Designing a nanobody against a RelE/ParE family toxin

The site on this type II toxin-antitoxin system toxin from Balneolaceae poses a problem of mixed chemistry. Its strands carry hydrophobic side chains and backbone groups able to form hydrogen bonds, while the neighboring helices mingle leucines and a tyrosine with charged residues. A binder has to cover the greasy parts without leaving polar groups buried and unpaired.

The target sequence, which may be one domain of the protein, is: MKLILFTGAAREDYQEAKKWYSEIDQHLGEHFESSIDHALRRVLENPVQFPIVSGDTRKALVRRFPFSVFYIIDEFNIVITAILHHRRNPKHQNR

The starting nanobody is: QVQLQESGGGLVQAGGSLRLSCAASGSNDKIEAAGWYRQAPGKQRELVAAITIFGSTNYANSVKGRFTISRDNAANTVYLQMNSLKPEDTAVYYCNVQAQEGNGDFEQYWGQGTQVTVSS

The predicted pose of the binder on its target:
Amino acid sequence: MKLILFTGAAREDYQEAKKWYSEIDQHLGEHFESSIDHALRRVLENPVQFPIVSGDTRKALVRRFPFSVFYIIDEFNIVITAILHHRRNPKHQNR
Amino acid sequence: QVQLQESGGGLVQAGGSLRLSCAASGSNDKIEAAGWYRQAPGKQRELVAAITIFGSTNYANSVKGRFTISRDNAANTVYLQMNSLKPEDTAVYYCNVQAQEGNGDFEQYWGQGTQVTVSS
């Protein structure tokens, strides 16, 4: 079991997406947060269950939303490096 | 700069309880993620309890149902309630927190450790 940490970039990704959904509907923002939290719990349960997509970075799909959580596994930590919309610039995938 | 002070350790009889505290100080001391690790002599440090930035908790199998992690951001403190203690729980316990620096970056901080000794 490892501690989940966010990079500054991943935290900004989350806040931006949550804000966007919340401006549409407050309940949609809450569902987005809940879906992100669910993905994190699955990563905690088995960090290696999700595929590597570049280098050591793994990708977990977010249920019900067109987003993915990107993370690496460290000695003591799981580091969330990005939370990106599936239709995104390849440059953002290199975080 | 964030600084951590652990407290609440000590000597306790098997079956007893202890509550560990990890208080953070420094400018803008909002605690995000946190965990409690322990290290027994001759063993590797292990994470026994964790709380995410959203408040979800997770526990090592060896402590599930006995230990509870909690976070009080008004007090900038993370707690570990340890019940039904066993001699196997004897270790130095360390808190680890992710907190925001004044410049917006999040950093990881370690406490100095507090000894927990459980006698049979």
């Amino acid at each position: 079991m490892k501690l989940i940490l966010f990079t500054g970039a991943a935290r900004e990704d989350y806040q931006e997406a949550k804000k966007w959904y919340s401006e549409i509907d407050q309940h949609l923002g809450e569902h987005f947060e809940s879906s992100i939290d669910h993905a994190l719990r699955r990563v905690l349960e088995n960090p290696v269950q999700f595929p590597i997509v570049s280098g050591d970075t793994r990708k977990a799909l977010v249920r019900r939303f067109p987003f993915s959580v990107f993370y690496i596994i460290d000695e003591f930590n799981i580091v969330i490096t990005a939370i990106l919309h599936h239709r995104r610039n390849p440059k953002h995938q290199n975080r | 700069q964030v600084q951590l002070q652990e407290s609440g350790g000590g000597l306790v009889q098997a079956g007893g309880s202890l509550r560990l505290s990890c208080a953070a100080s420094g400018s803008n001391d909002k605690i995000e993620a946190a965990g409690w690790y322990r290290q027994a002599p001759g063993k590797q440090r292990e994470l026994v309890a964790a709380i995410t930035i959203f408040g979800s908790t997770n526990y090592a199998n060896s402590v599930k149902g006995r230990f509870t992690i909690s976070r009080d951001n008004a007090a900038n403190t993370v707690y570990l309630q340890m019940n039904s203690l066993k001699p196997e729980d004897t270790a130095v316990y360390y808190c680890n927190v992710q907190a925001q620096e004044g410049n917006g970056d999040f950093e990881q901080y370690w406490g100095q450790g507090t000894q927990v000794t459980v006698s049979s």

All structures and outcomes here are model predictions, untested by experiment. Residues are numbered sequentially along each chain, not by an antibody scheme. Each trial makes substitutions in the template, meaning the best design so far, and is compared with it.

What does tyrosine in place of Gln98, in the binder's CDR3, do to the starting design? Predicted affinity falls sharply. The glutamine lies against target Leu5 and hydrogen-bonds to the backbone of target Phe6, whereas the variant cannot be placed reliably on the target. Losing that bond may matter in this setting, but there are no new contacts to check the idea against.

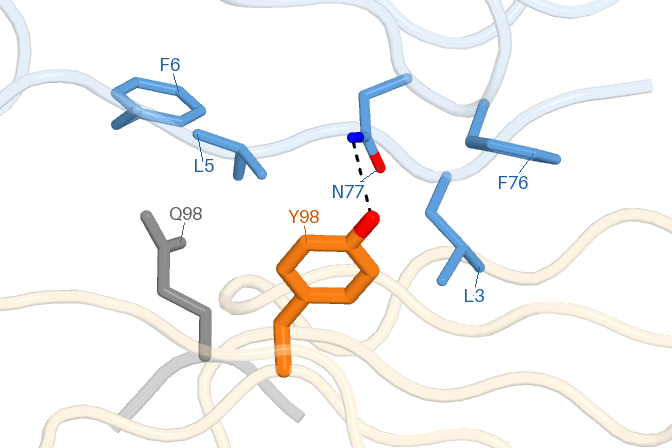
Tyrosine in place of Gln98 near target Leu3, Leu5, Phe6 and Asn77, with the old side chain gray, the new one orange and the target's residues blue. These views use one predicted model apiece and draw its polar contacts as dashes; the discussion ignores those that don't recur across predictions.

How does the binder fare with lysine in place of Thr52 and tryptophan in place of Phe54, both in CDR2, plus tryptophan in place of Asn96 in CDR3? The combination is predicted to impair binding severely. In the template, Thr52 grazes target Asp37, Phe54 nestles among target Tyr14, Glu33, Ile36, Asp37 and Leu40, and Asn96 meets target Leu3. The variant has no dependable bound structure. All three side chains grow, so crowding is plausible, though none can be singled out.

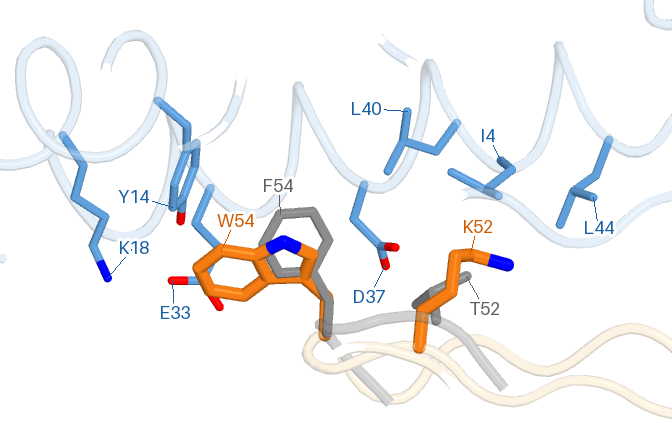
Tryptophan in place of Phe54 and lysine in place of Thr52, laid onto the earlier design's pose near target Ile4, Tyr14, Glu33, Asp37 and Leu40.

What about leucine in place of Ile53, in CDR2? This is expected to hurt. Isoleucine rests on the ring of target Phe6, and with leucine the binding geometry becomes uncertain. The two are equally large and similarly hydrophobic, which suggests that the position of the branch matters.

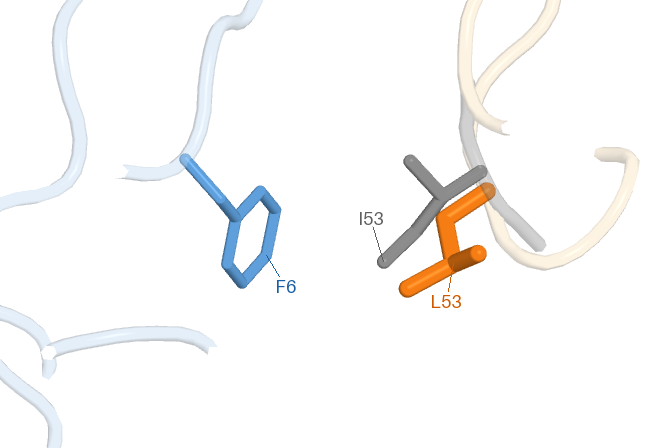
Leucine in place of Ile53, beside target Phe6.

What follows from leucine in place of Ala34, in CDR1? Predicted affinity is much lower. Alanine only brushes target Leu3, and the leucine variant finds no convincing fit. A light contact need not mean spare room, and the larger side chain may clash with the target or the nanobody itself.

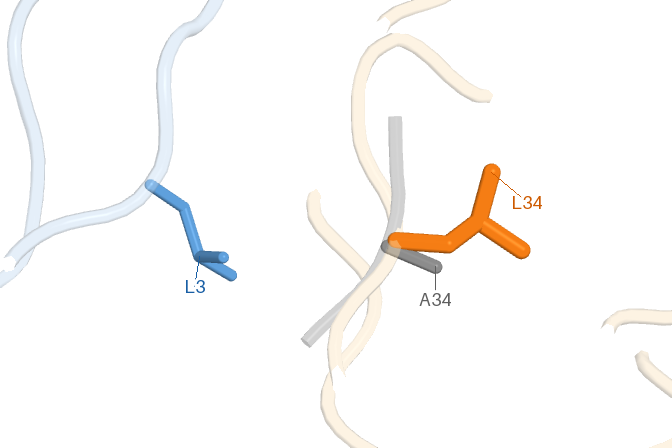
Leucine in place of Ala34, beside target Leu3.

And leucine in place of Ser56, in CDR2? Predicted affinity rises. Serine hydrogen-bonds to target Asp37 and touches Arg41; leucine gives up the bond but lies against Asp37, Leu40 and Arg41. Covering the target's leucine and the hydrocarbon portions of its charged neighbors apparently outweighs the loss. Nearby, binder Thr52 gains target Ile4, Ile53 gains target Arg11, and the Thr57 backbone bonds to target Arg41, while Phe54 loses target Glu33 and Asp37. This design becomes the template.

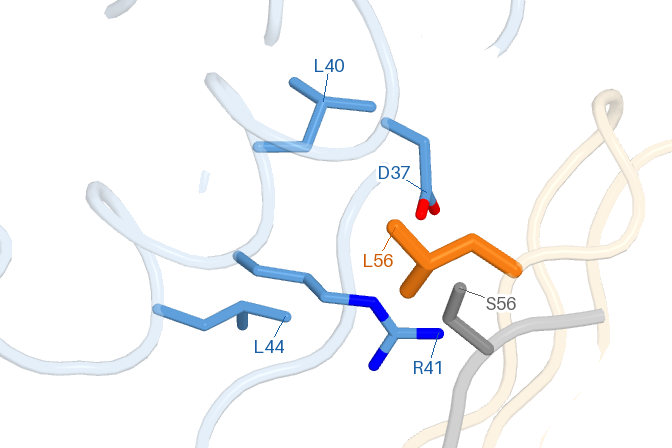
Leucine in place of Ser56, with target Asp37, Leu40, Arg41 and Leu44.

How does leucine in place of Asn58, further along CDR2, compare? It is expected to reduce affinity greatly. Asparagine sits against target Met1 and Leu44, seemingly good partners for leucine, yet the variant has no trustworthy placement. The contacts do not explain this result.

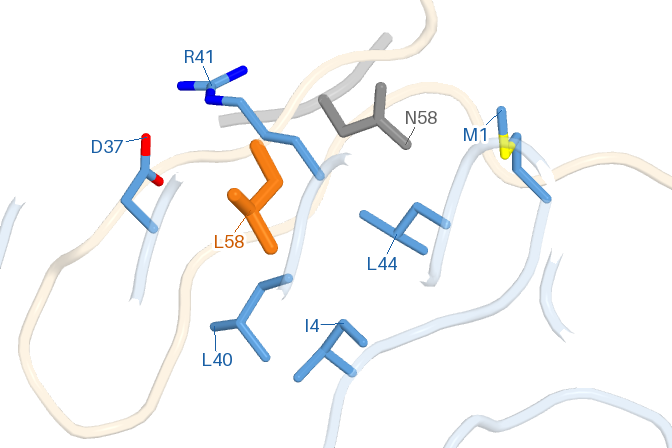
Leucine in place of Asn58, with target Met1, Leu44 and surrounding residues.

What happens with arginine in place of Asn58? Predicted affinity again falls steeply. Arginine keeps both target Met1 and Leu44, but binder Leu47 loses target Lys2 and Ile53 loses target Phe6. Since hydrophobic and charged replacements both fare badly, the compact, neutral amide may be what lets the surrounding interface settle.

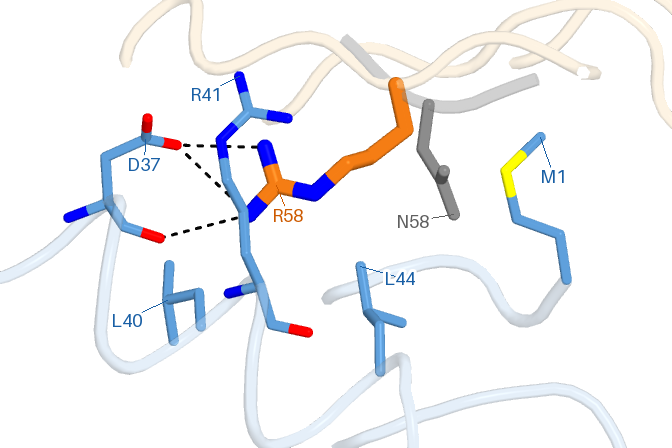
Arginine in place of Asn58, with target Met1, Asp37, Leu40, Arg41 and Leu44.

What is the joint effect of serine in place of Gly35 in CDR1, threonine in place of Leu56 in CDR2 and lysine in place of Phe106 in CDR3? They are expected to hurt badly. Beforehand, Gly35 skims target Leu3, Leu56 covers its helical patch and Phe106 leans on target Arg11; afterwards, no reliable complex emerges. Lysine could repel that arginine and threonine offers less hydrophobic surface, but their effects cannot be separated from the serine's.

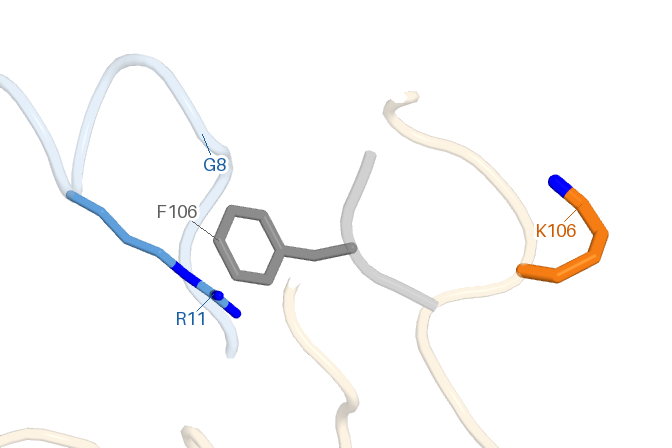
Lysine in place of Phe106, laid onto the earlier design's pose near target Gly8 and Arg11.

What comes of methionine in place of Tyr59 in CDR2, with methionine in place of Asn96 and leucine in place of Gln98 in CDR3? Predicted affinity is lower. Position 59 stays marginal to target Met1, Met96 presses more closely on target Leu3, and Leu98 meets target Leu5 as glutamine does. Binder Ile53, however, loses target Phe6. That loss may offset the added packing, although no single substitution can be blamed.

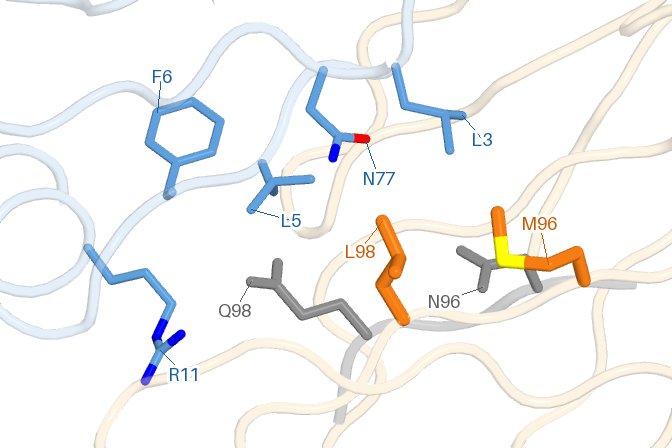
Leucine in place of Gln98 and methionine in place of Asn96, near target Leu3, Leu5, Phe6, Arg11 and Asn77.

What does lysine in place of Ile53 do? It is predicted to impair binding strongly. Isoleucine now contacts both target Phe6 and Arg11, while the lysine variant lacks a credible bound arrangement. A flexible, positive side chain is probably a poor substitute for a branched hydrocarbon beside a phenyl ring and another positive charge.

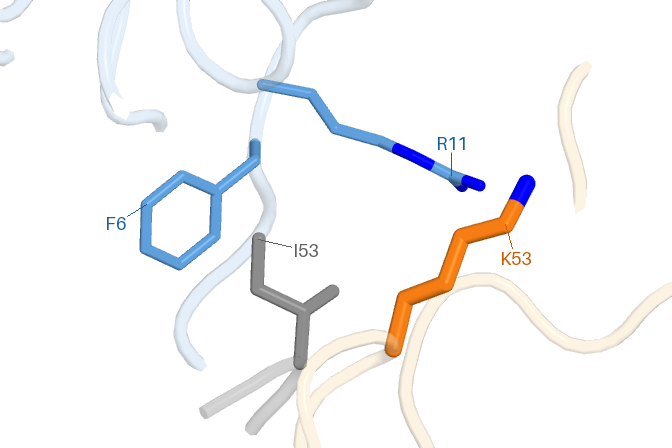
Lysine in place of Ile53, with target Phe6 and Arg11.

How does valine in place of Phe54 fare? Predicted affinity falls. Valine retains the template's contacts with target Phe6 and Tyr14, and binder Leu56 even gains target Leu44. Keeping the same partners is not the same as covering them equally, and valine probably offers these two rings less surface than phenylalanine does.

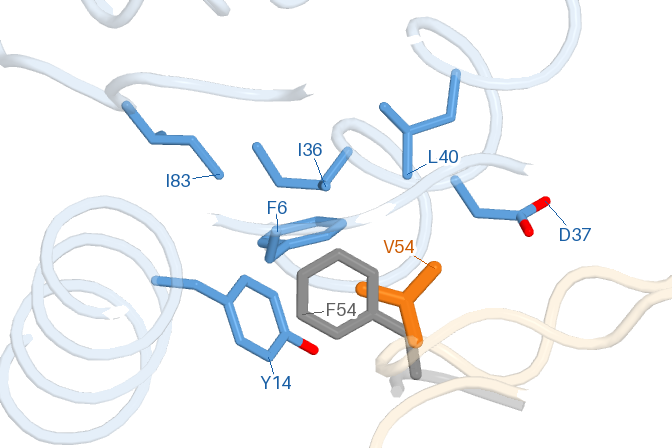
Valine in place of Phe54, with target Phe6, Tyr14, Ile36, Asp37, Leu40 and Ile83.

What does tyrosine in place of Gln98 do in the template carrying Leu56? Predicted affinity rises sharply. Here glutamine only touches target Leu5, without its original backbone bond. Tyrosine spans target Leu3, Leu5 and Asn77 and hydrogen-bonds to Asn77, so its ring and polar tip both suit this patch. The first trial differs only in having Ser56, which suggests that Leu56 shifts or steadies the complex enough to accommodate the ring. This design becomes the template.

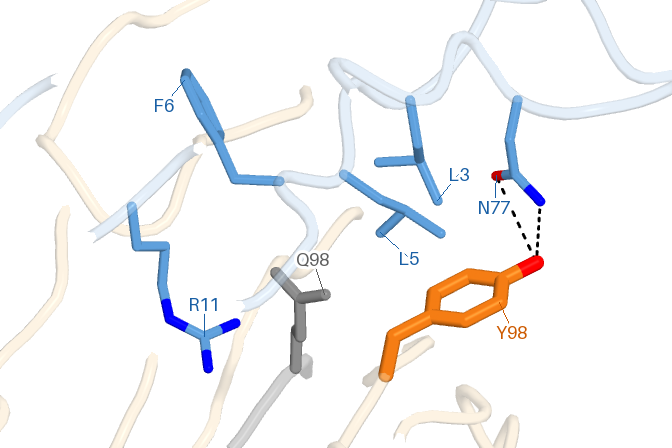
Tyrosine in place of Gln98, with target Leu3, Leu5, Phe6, Arg11 and Asn77.

And leucine in place of Ile53, in this new setting? It is expected to reduce affinity, as before. Leucine keeps target Arg11 but loses target Phe6, and binder Thr52 loses Phe6 too. This supports the inference that isoleucine's shape helps seat CDR2 against that ring.

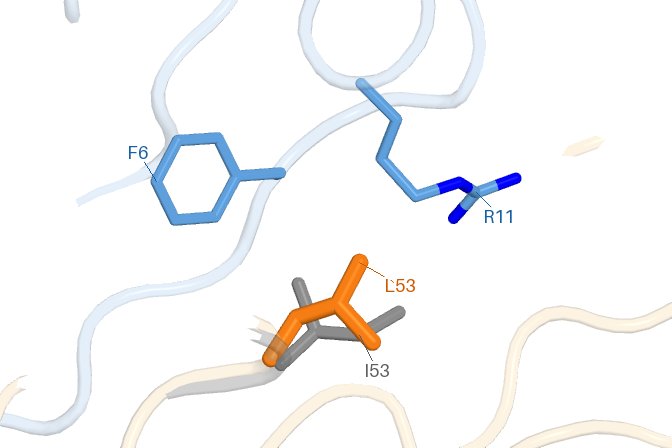
Leucine in place of Ile53, with target Phe6 and Arg11.

What is the effect of proline in place of Gly102, in CDR3? Predicted affinity is essentially unchanged. Neither residue makes lasting contact with the target, and any stiffening of the loop brings no evident benefit. The template keeps its glycine.

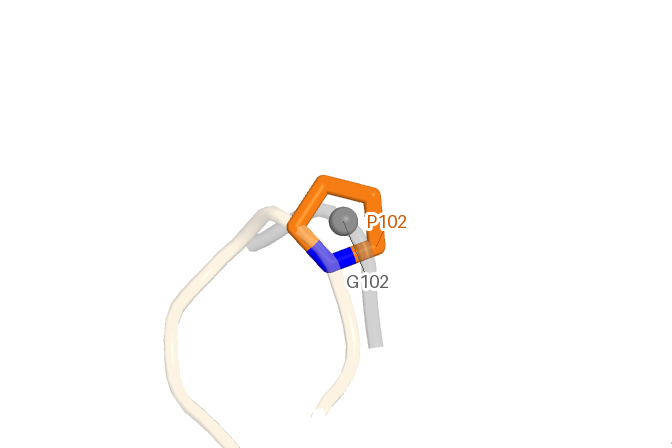
Proline in place of Gly102, with no target residue close enough to be drawn.

What about leucine in place of Ile53 together with asparagine in place of Tyr98 and proline in place of Asp105, the last two in CDR3? Predicted affinity is lower. Leu53 again lacks target Phe6, and Asn98 keeps only target Leu5, giving up Leu3 and the bond to Asn77. Position 105 stays clear of the target, while binder Leu47 gains target Leu3. Leu53 is unfavorable by itself, so the cost of the other two remains unknown.

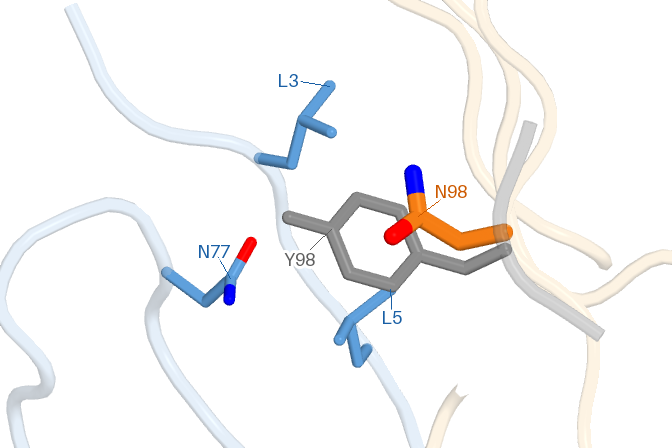
Asparagine in place of Tyr98, with target Leu3, Leu5 and Asn77.

How does leucine in place of Ala33, in CDR1, turn out? It is expected to hurt a great deal. Alanine lightly touches target Ile4 and Leu5, and the variant cannot be positioned with confidence. As at position 34, there seems to be little room for bulk.

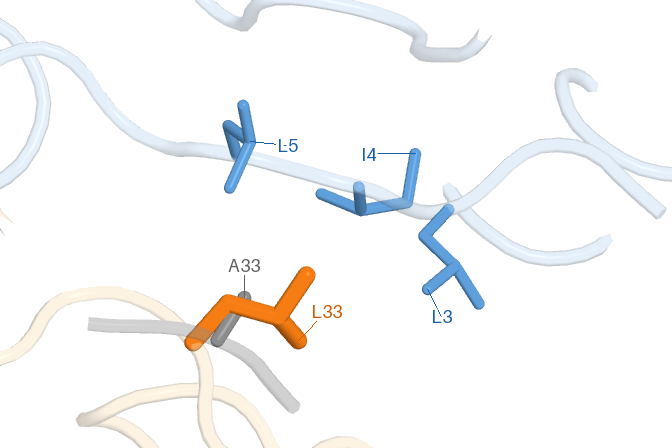
Leucine in place of Ala33, with target Leu3, Ile4 and Leu5.

What results from asparagine in place of Glu32 in CDR1, serine in place of Thr52 and proline in place of Gly102? The set is predicted to improve binding. Glutamate's salt bridge to target Arg11 gives way to a hydrogen bond from Asn32 to the backbone of target Phe6. Serine touches target Ile4 and Phe6 more lightly than threonine, and binder Ala33 and Leu47 both gain target Leu3, perhaps because the binder sits closer to the strand. Pro102 still has no steady contact and is neutral alone, so the benefit probably comes from position 32, position 52 or both. All three pass into the template.

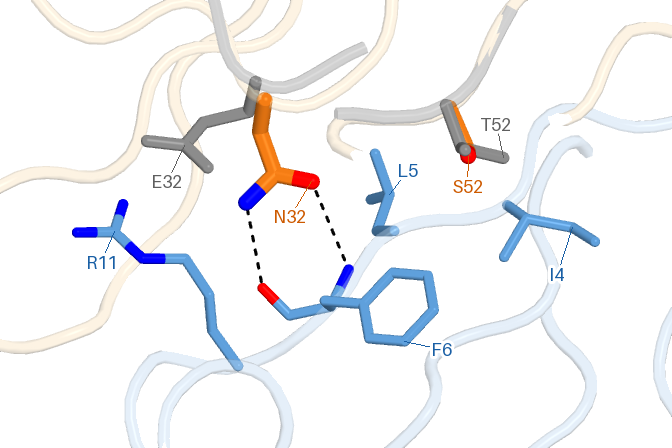
Asparagine in place of Glu32 and serine in place of Thr52, near target Ile4, Leu5, Phe6 and Arg11.

What does isoleucine in place of Ser52 do? Predicted affinity is far lower. Isoleucine packs against target Ile4 and Phe6, which serine only grazes, and binder Phe106 gains target Val79, while Leu47 loses target Lys2. The added contacts do not account for the drop. The bulkier side chain may wedge the surfaces out of alignment, or position 52 may need its hydroxyl.

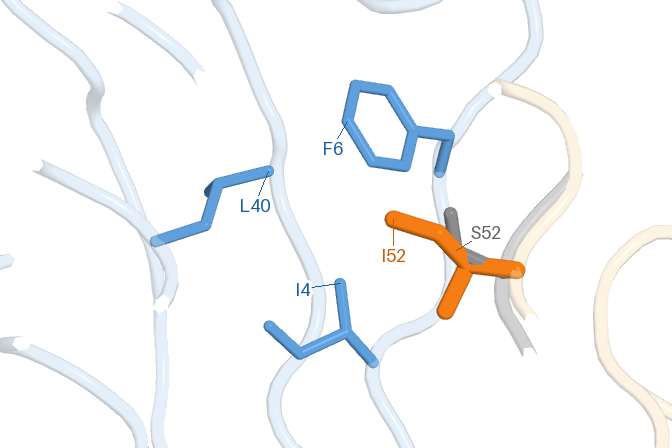
Isoleucine in place of Ser52, with target Ile4, Phe6 and Leu40.

The best design overall carries Asn32, Ser52, Leu56, Tyr98 and Pro102. Its interface is modelled with confidence, and its predicted affinity is far higher than that of the starting nanobody.

Its sequence is: QVQLQESGGGLVQAGGSLRLSCAASGSNDKINAAGWYRQAPGKQRELVAAISIFGLTNYANSVKGRFTISRDNAANTVYLQMNSLKPEDTAVYYCNVYAQEPNGDFEQYWGQGTQVTVSS

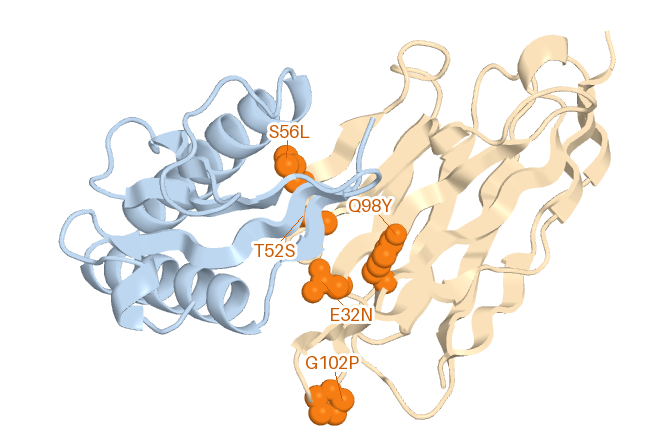
The whole final complex, with the target pale blue, the binder pale orange and the side chains that differ from the start as orange spheres.

For this target, the predictions favor close coverage of the segment from Met1 to Phe6 and the helices beside it. On the binder, they favor leucine at 56 against target Asp37, Leu40 and Arg41 and, with that leucine present, tyrosine at 98 to cover target Leu3 and Leu5 and bond to Asn77. Position 53 does best with isoleucine against target Phe6 and Arg11, position 54 with phenylalanine beside target Phe6 and Tyr14, and position 58 with asparagine against target Met1 and Leu44. Binder Leu47 and Phe106 add packing along the target's first residues, and Thr57 and Gln100 add hydrogen bonds to target Arg41 and the Gly8 backbone, though none is tested alone.

The predictions also favor Asn32, bonded to the target's backbone, in company with a small polar residue at 52. They argue against bulk at 33, 34 and 52, leucine or positive charge at 53 and 58, and shrinking the side chain at 54. A hydrophobic neighbor on the target is not reason enough to add a hydrophobic side chain, since the modelled benefit also appears to depend on shape, space and how the rest of the binder sits.